An arginine sat in the middle of the binding site, flanked by exposed leucines on the loops of a bacterial BspA family leucine-rich repeat surface protein. The binder designed against this target was an antibody Fv.

Target sequence: MKYKPQTKEELKKLVEDESIYLGDIDTSLITDMSILFYESLRKDFKGIEKWDTSNVKNMQNMFSNAVYFNHNIEKWNVSKVENMGAMFLRCLDFNQPLNDWNVSDVKDMSAMFALAESFNMPLNKWNTCNVFDMRAMFNMALNFN

Starting Fv: VH: QVQLQESGPGLVKPSETLSLTCTVSGFPVSRSNWHWVRQAPGKGLEWLGVIYRTGRTNYNTPFTSRLTISVDTSKNQFSLKLSSVTAADTAVYYCARDKGFALDHWGQGTLVTVSS VL: EIVLTQSPDFQSVTPKEKVTITCRASQSVLNFLHWYQQKPDQSPKLLIKHATTLESGIPSRFSGSGSGTDFTLTINSLEAEDAATYYCQQFLYMPPTFGQGTKLEIK

Structure prediction before any mutation:
Amino acid sequence: MKYKPQTKEELKKLVEDESIYLGDIDTSLITDMSILFYESLRKDFKGIEKWDTSNVKNMQNMFSNAVYFNHNIEKWNVSKVENMGAMFLRCLDFNQPLNDWNVSDVKDMSAMFALAESFNMPLNKWNTCNVFDMRAMFNMALNFN
Amino acid sequence: QVQLQESGPGLVKPSETLSLTCTVSGFPVSRSNWHWVRQAPGKGLEWLGVIYRTGRTNYNTPFTSRLTISVDTSKNQFSLKLSSVTAADTAVYYCARDKGFALDHWGQGTLVTVSS
Amino acid sequence: EIVLTQSPDFQSVTPKEKVTITCRASQSVLNFLHWYQQKPDQSPKLLIKHATTLESGIPSRFSGSGSGTDFTLTINSLEAEDAATYYCQQFLYMPPTFGQGTKLEIK
């Protein structure tokens, strides 16, 4: 891996440079990935599936309004994440499996899939007993059953 | 300097189709989501619909059977067609840019009157 | 759909006064509440986005507060050019909706 950002700000600069392969970024030191791809115009997320998310606590708005985002992230370790609010808000095409995510530490899922018009994957394995905010979680997720 | 300018006929007969174009300057139409909003004389603002940069659209429920929003990237424009108009469709029509779920740039508006 | 109720509908104000306009949502819109100013015969102009963030180029006398269902737009020292109609708008739920407007006039 060619890059090892120590801060969210360093990571954000790397992901904004689309000449950098996302799989070359060692994310193991990062605890906050909130707003990382907020409003991103990026169409190609290849390599992001390799990210080490095991120390991440905050993913709030991580892909909010990233309208092209539809990459498989099923294998991410999200076991320490506490905030997933608006994580996929208005990800119009997003429809990837997430059912194997351990979300037991998450406290906020408000608007997580709001306006995610294509999302229709099962979430029946999710333990949401610690979530205190689910308001608008599936607002206008038009295909979700 | 992002600028939006509505254009089209100011007078439309009942039962006909209202057709408007928004010309975008200083920003590629392909790089944002775009809205139409209207305001009847002396009244508040009414959202009509959005076209996303993916080509998908959402229309306000009363208009789903009558409204079409489209983009012409070669002219850097997006447009609105509202079919089967009545006097209730008389309004100032605005085009607007979506940024972060807010409407940060608006056209100057164009009055469309529906009358025989 | 989400109903936004503004208060007051109309207020006659004196320059340099502090002015407060409220917006109440029929259910929580989180922080997806925006404020617009519309001067007579002009298009709306974005003032505040996401409840509290001042849009670039907007005077610092404007501020926003609140979250969830209750929101406030404040003009700390009113200027004569602030005479306008003010709208709140939510875009967490489809369709996006606007409040009915608050008209400010100079005494």

All structures and outcomes here were computed, so every statement about binding is a prediction from a modelled interface. HC and LC mark the antibody's heavy and light chains, each numbered sequentially rather than by an antibody scheme.

In the starting model, that arginine, target Arg90, formed a salt bridge with HC Asp98 and lay against HC Tyr52 and HC Phe101. The light chain covered the region around target Arg135, Ala136 and Asn139. Each mutant was made from, and compared with, the best design so far, called the template.

## Mutant 1: HC Asn33His

HC Asn33His, in CDR-H1, was predicted to strengthen binding greatly. The asparagine had only grazed target Asn65 and Arg90, whereas the histidine hydrogen-bonded to Asn65 and packed against target Val67. An imidazole offers both polar nitrogens and a flat face, which probably suited a spot where an amide adjoined a hydrophobic side chain. This mutant became the template.

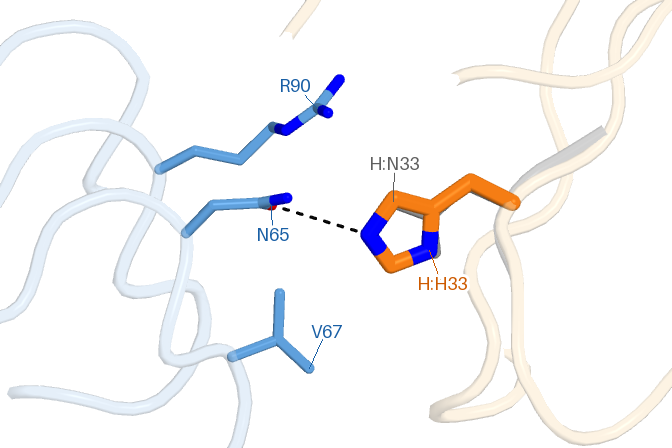
HC Asn33His beside target Asn65, Val67 and Arg90, with the old side chain in gray, the new one in orange and target residues in blue. Throughout, dashed lines are the polar contacts of just the one model drawn; the text follows the consensus of the predictions, so the two can differ.

## Mutant 2: LC Leu92Ser and Tyr93Gln

The predicted effect of LC Leu92Ser with LC Tyr93Gln, both in CDR-L3, was strongly negative. The leucine had rested on target Ala136 and made a backbone hydrogen bond to target Asn139, while the tyrosine lay against both. The mutant could not be placed reliably, leaving its contacts unknown. Smaller polar side chains plausibly gave up useful packing, though neither substitution could be blamed alone. Both were dropped.

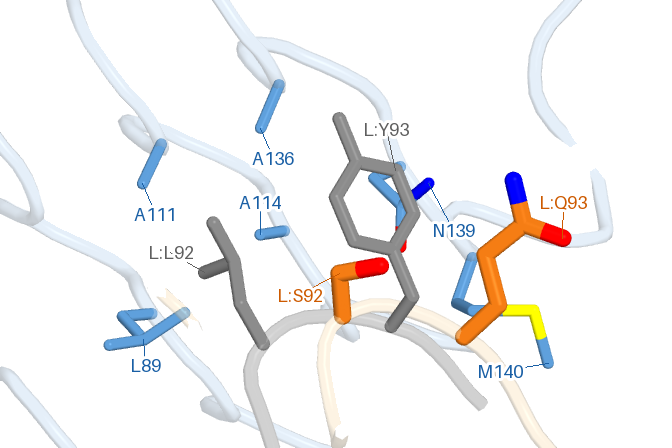
LC Leu92Ser and Tyr93Gln, with target residues including Ala136, Asn139 and Met140.

## Mutant 3: HC Tyr52Trp

With HC Tyr52Trp in CDR-H2, the modelled interaction got much weaker. The tyrosine had packed against target Arg90 and Leu92, and no trustworthy binding geometry emerged for the tryptophan. The larger indole may not have fitted the same space, although no specific clash was established. The template kept its tyrosine.

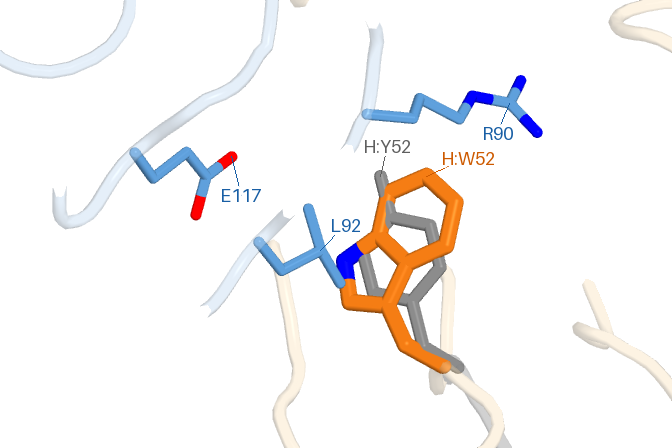
HC Tyr52Trp near target Arg90, Leu92 and Glu117.

## Mutant 4: HC Phe101Arg and LC Tyr93Met

HC Phe101Arg in CDR-H3, combined with LC Tyr93Met, was predicted to be highly deleterious. The phenylalanine had nestled among target Asn65, Leu89, Arg90 and Leu115, and the tyrosine had covered target Ala136 and Asn139. The new complex was too uncertain to read. A positive charge among leucines and beside another arginine seemed a poor match, but losing the light-chain ring could also have contributed. Neither substitution was kept.

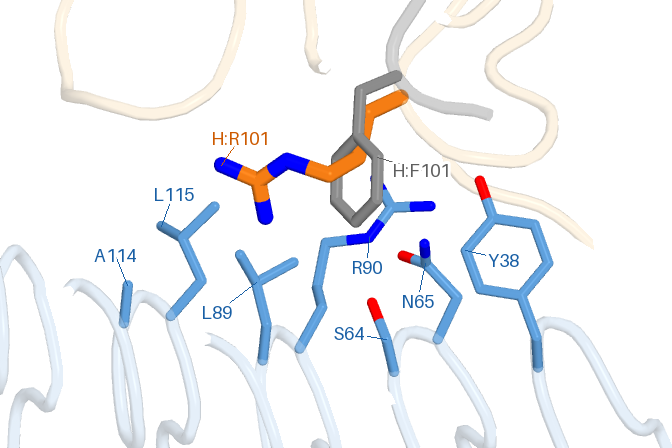
HC Phe101Arg among target residues including Asn65, Leu89, Arg90 and Leu115.

## Mutant 5: LC Phe32Ile

LC Phe32Ile, in CDR-L1, was predicted to be roughly neutral. The phenylalanine had leaned on target Leu89, while the isoleucine made no consistent contact with the target. That packing therefore appeared dispensable, perhaps because HC Phe101 also covered the same leucine. With no clear gain, the template stayed unchanged.

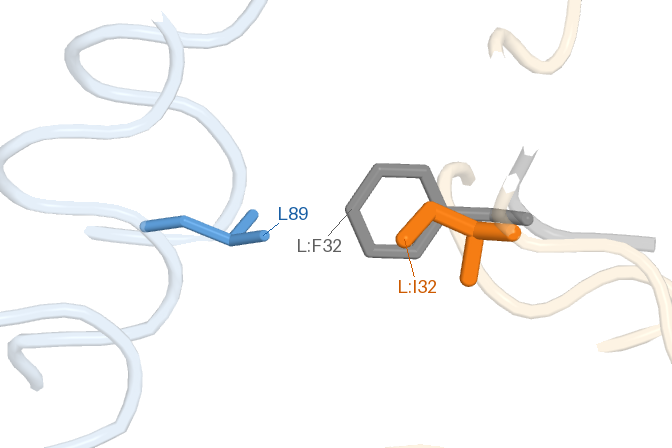
LC Phe32Ile next to target Leu89.

## Mutant 6: HC Asp98Gly

HC Asp98Gly, in CDR-H3, was predicted to weaken binding severely. It removed the carboxylate that had paired with target Arg90, and the model found no dependable arrangement for the complex. Loss of the salt bridge was the simplest explanation, although glycine might also have loosened the loop. The aspartate stayed.

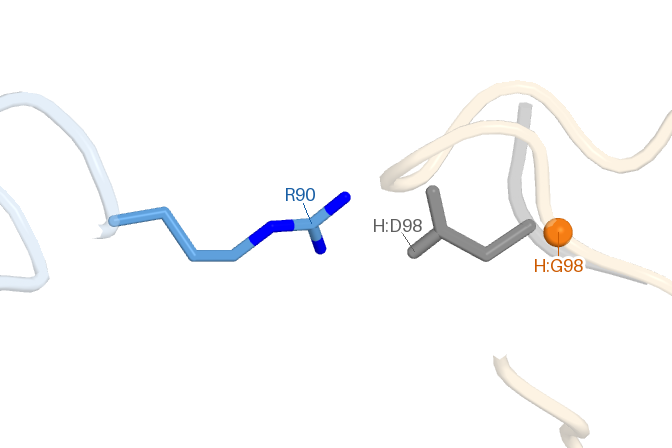
HC Asp98Gly and target Arg90, with the mutant laid onto the template's pose.

## Mutant 7: LC Leu30Asp

For LC Leu30Asp in CDR-L1, the predicted effect was large and negative. The leucine had packed against target Ser110 and Arg135. The aspartate formed a salt bridge with Arg135, but also came close to the like charge of target Asp133. Repulsion and lost packing probably outweighed the new ion pair, a reason to check the neighbors of any charged partner. The substitution was discarded.

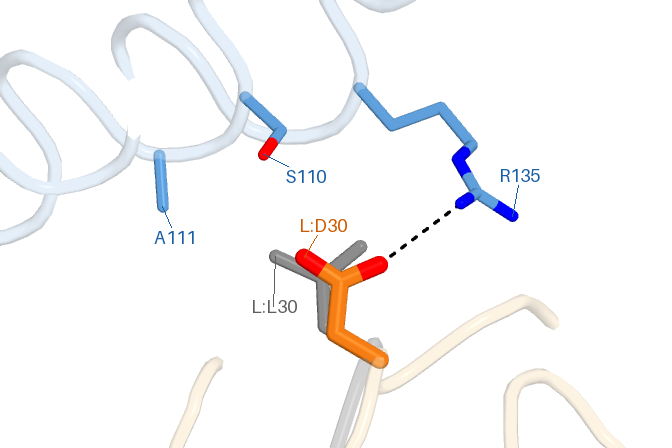
LC Leu30Asp with target Ser110, Ala111 and Arg135.

## Mutant 8: LC Leu92Thr

LC Leu92Thr made the modelled interaction far weaker. The leucine's packing on target Ala136 and backbone hydrogen bond to target Asn139 gave way to glancing contact with target Ala114 and Leu115. LC Ser28 also stopped packing against target Arg135. The shorter, beta-branched threonine apparently could not seat this part of the light chain as leucine had, and it was not retained.

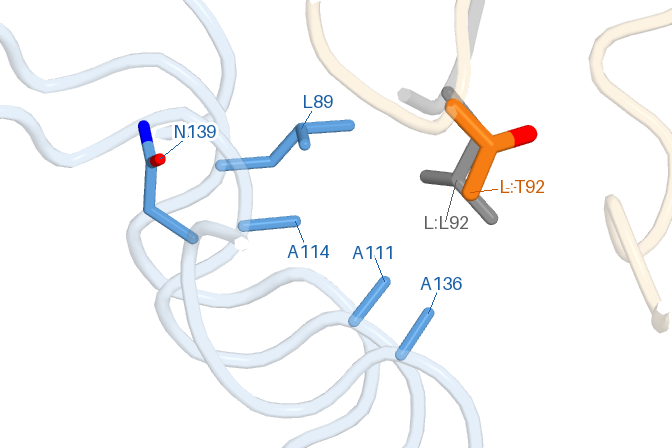
LC Leu92Thr near target residues including Ala114, Ala136 and Asn139.

## Mutant 9: HC Thr54Ile and Gly100Asn

Together, HC Thr54Ile in CDR-H2 and HC Gly100Asn in CDR-H3 were predicted to be strongly deleterious. The isoleucine preserved the threonine's packing on target Val67 and Tyr68 and added target Leu92. The asparagine traded the glycine's backbone hydrogen bond to target Glu39 for a hydrogen bond to target Tyr38.

Elsewhere, HC His33 lost its packing on target Val67, and HC Arg53 lost hydrogen bonds to target Ser40 and Tyr68. The bulkier residues may have shifted the heavy-chain loops, but their individual effects could not be separated. The template was unchanged.

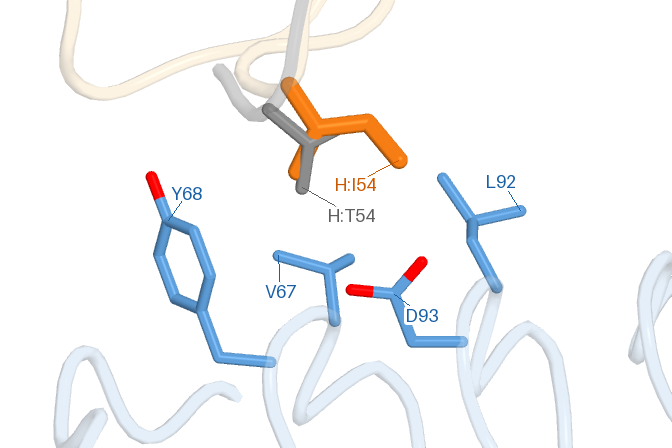
HC Thr54Ile with target Val67, Tyr68, Leu92 and Asp93.

## Mutant 10: HC Gly100Ser and LC Pro96Leu

HC Gly100Ser, paired with LC Pro96Leu in CDR-L3, was predicted to be beneficial. The serine kept the backbone hydrogen bond to target Glu39 and also reached that residue through its hydroxyl, a compact donor well suited to a carboxylate. Neither proline nor leucine at LC position 96 touched the target consistently.

Some light-chain packing disappeared: LC Ser28 on target Arg135, LC Leu30 on target Ser110, and LC Met94 on target Leu115. The serine offered the more visible explanation for the gain, but an indirect effect of the leucine remained possible. Both entered the template.

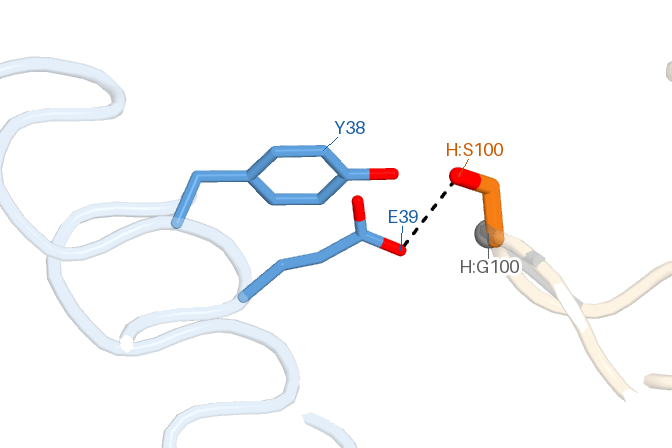
HC Gly100Ser beside target Tyr38 and Glu39.

## Mutant 11: HC Phe101Val and LC Leu92Arg

HC Phe101Val plus LC Leu92Arg was predicted to weaken binding sharply. The valine only skimmed target Asn65, Leu89, Arg90 and Leu115, where the phenylalanine had packed. The new arginine brushed target Leu115 and Asn139 without reproducing the leucine's packing or backbone hydrogen bond.

HC His33 also lost target Asn65 and Val67, and HC Tyr52 exchanged target Arg90 for Glu117. New packing by LC Phe32 on target Ala111 and LC Phe91 on target Leu115 evidently did not compensate. Either substitution could have unsettled the interface, and neither was carried forward.

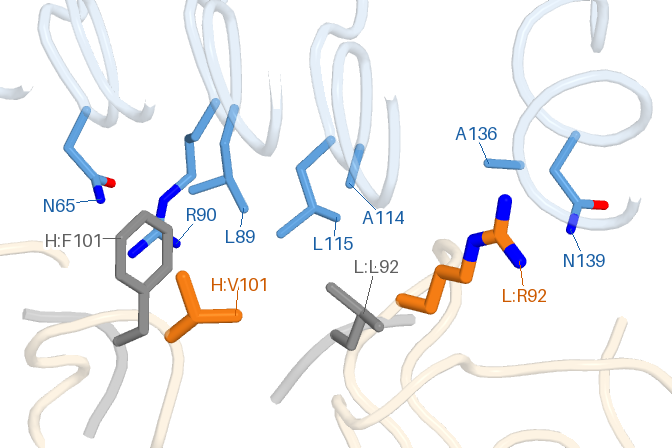
HC Phe101Val and LC Leu92Arg, with target residues including Leu89, Arg90, Leu115, Ala136 and Asn139.

## Mutant 12: HC Arg53Ala and Asp98Glu

With HC Arg53Ala in CDR-H2 and HC Asp98Glu in CDR-H3, the modelled interaction got stronger. The arginine had hydrogen-bonded to the backbones of target Ser40 and Asn65 and packed against target Leu41 and Val67. Alanine retained only its backbone hydrogen bond to target Tyr68, while the glutamate preserved the salt bridge to target Arg90.

HC Arg31 gained packing on target Leu41, and HC His33 lost its hydrogen bond to target Asn65. These contacts did not readily explain the improvement. The longer acid might have met Arg90 more comfortably, or the replaced arginine might have been costly to bury. Both substitutions joined the template.

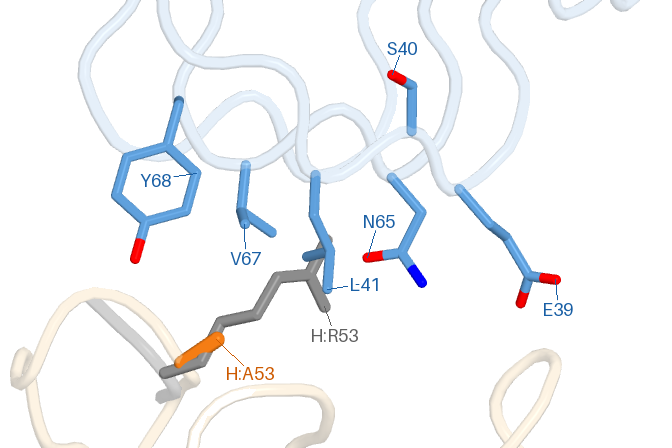
HC Arg53Ala near target residues including Ser40, Leu41, Asn65, Val67 and Tyr68.

## Mutant 13: HC His33Asn

The reversion HC His33Asn had a negative predicted effect. Packing on target Val67 was replaced by faint contact with target Asn65 and Arg90. HC Glu98 gained a hydrogen bond to target Asn65, and HC Ser100 and LC Phe91 gained packing on target Tyr38 and Arg90, respectively, without making up the difference. Because the histidine had already lost its hydrogen bond in this template, its ring packing seemed valuable in itself. Histidine was retained.

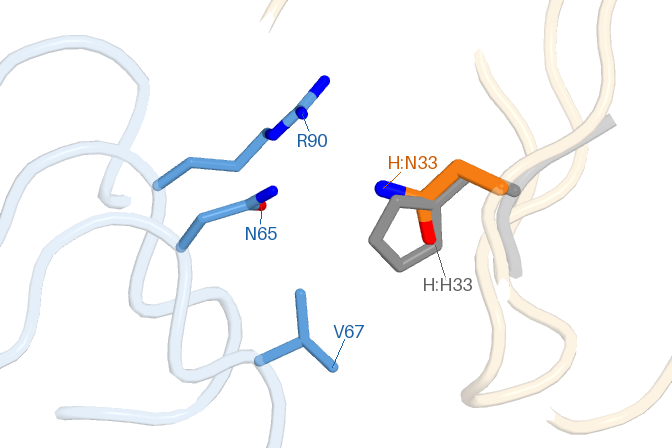
HC His33Asn with target Asn65, Val67 and Arg90.

## Mutant 14: HC Thr57Gln and LC Leu92Thr

HC Thr57Gln in CDR-H2, together with LC Leu92Thr, was predicted to be highly deleterious. Neither residue at HC position 57 made lasting contact with the target. LC Thr92 kept the backbone hydrogen bond to target Asn139 this time, but again lacked the packing on target Ala136. Given mutant 8, losing the leucine was the likelier cause, and the backbone bond alone seemed insufficient. Both substitutions were dropped.

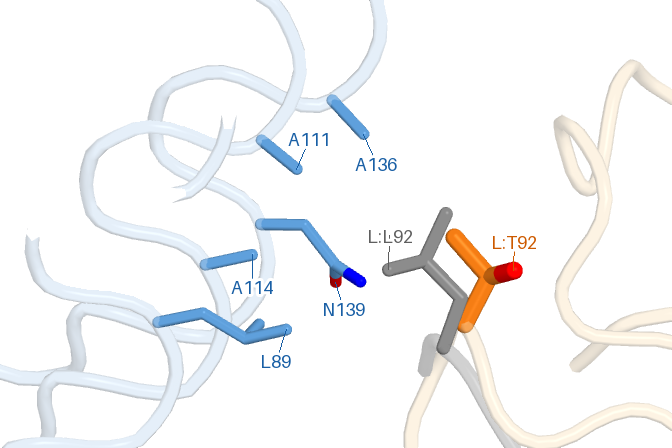
LC Leu92Thr alongside target Leu89, Ala111, Ala114, Ala136 and Asn139.

## The resulting design

Mutant 12 was the best overall and was predicted to bind far more strongly than the starting Fv, with a confidently modelled interface. It carried HC Asn33His, Arg53Ala, Asp98Glu and Gly100Ser, plus LC Pro96Leu.

Final Fv: VH: QVQLQESGPGLVKPSETLSLTCTVSGFPVSRSHWHWVRQAPGKGLEWLGVIYATGRTNYNTPFTSRLTISVDTSKNQFSLKLSSVTAADTAVYYCAREKSFALDHWGQGTLVTVSS VL: EIVLTQSPDFQSVTPKEKVTITCRASQSVLNFLHWYQQKPDQSPKLLIKHATTLESGIPSRFSGSGSGTDFTLTINSLEAEDAATYYCQQFLYMPLTFGQGTKLEIK

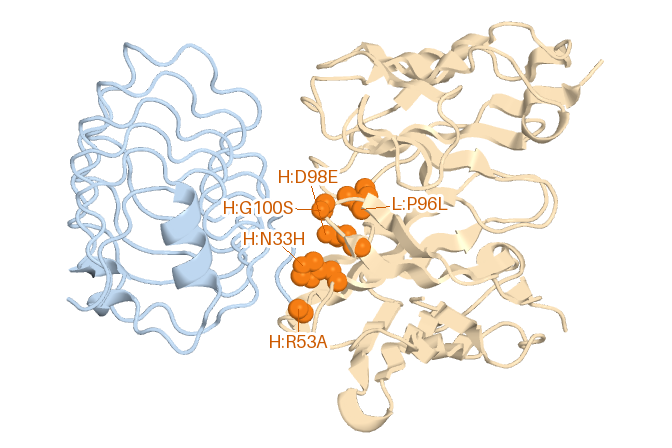
The whole final complex, with the target in pale blue, the binder in pale orange and side chains that differ from the start as orange spheres.

Around target Arg90, the predictions favored an acid at HC 98 framed by aromatic rings: tyrosine at HC 52 and probably phenylalanine at HC 101, which was only changed in pairs. They also favored histidine at HC 33 against target Val67, and leucines at LC 30 and LC 92 against target Arg135 and Ala136, respectively.

Paired substitutions gave softer support to a small hydrogen-bond donor at HC 100 facing target Glu39 and to tyrosine at LC 93. A long side chain seemed unnecessary at HC 53, as did a ring at LC 32. HC Arg56 formed salt bridges with target Asp93 and Glu117 in the first and final models, but its importance went untested.

The predictions argued against enlarging the ring at HC 52, removing the acid at HC 98, shortening LC 92 to a polar residue, or placing a carboxylate at LC 30 near target Asp133. Overall, they favored keeping the hydrophobic packing around the central salt bridge and adding polar contacts where the neighboring target residues suited them.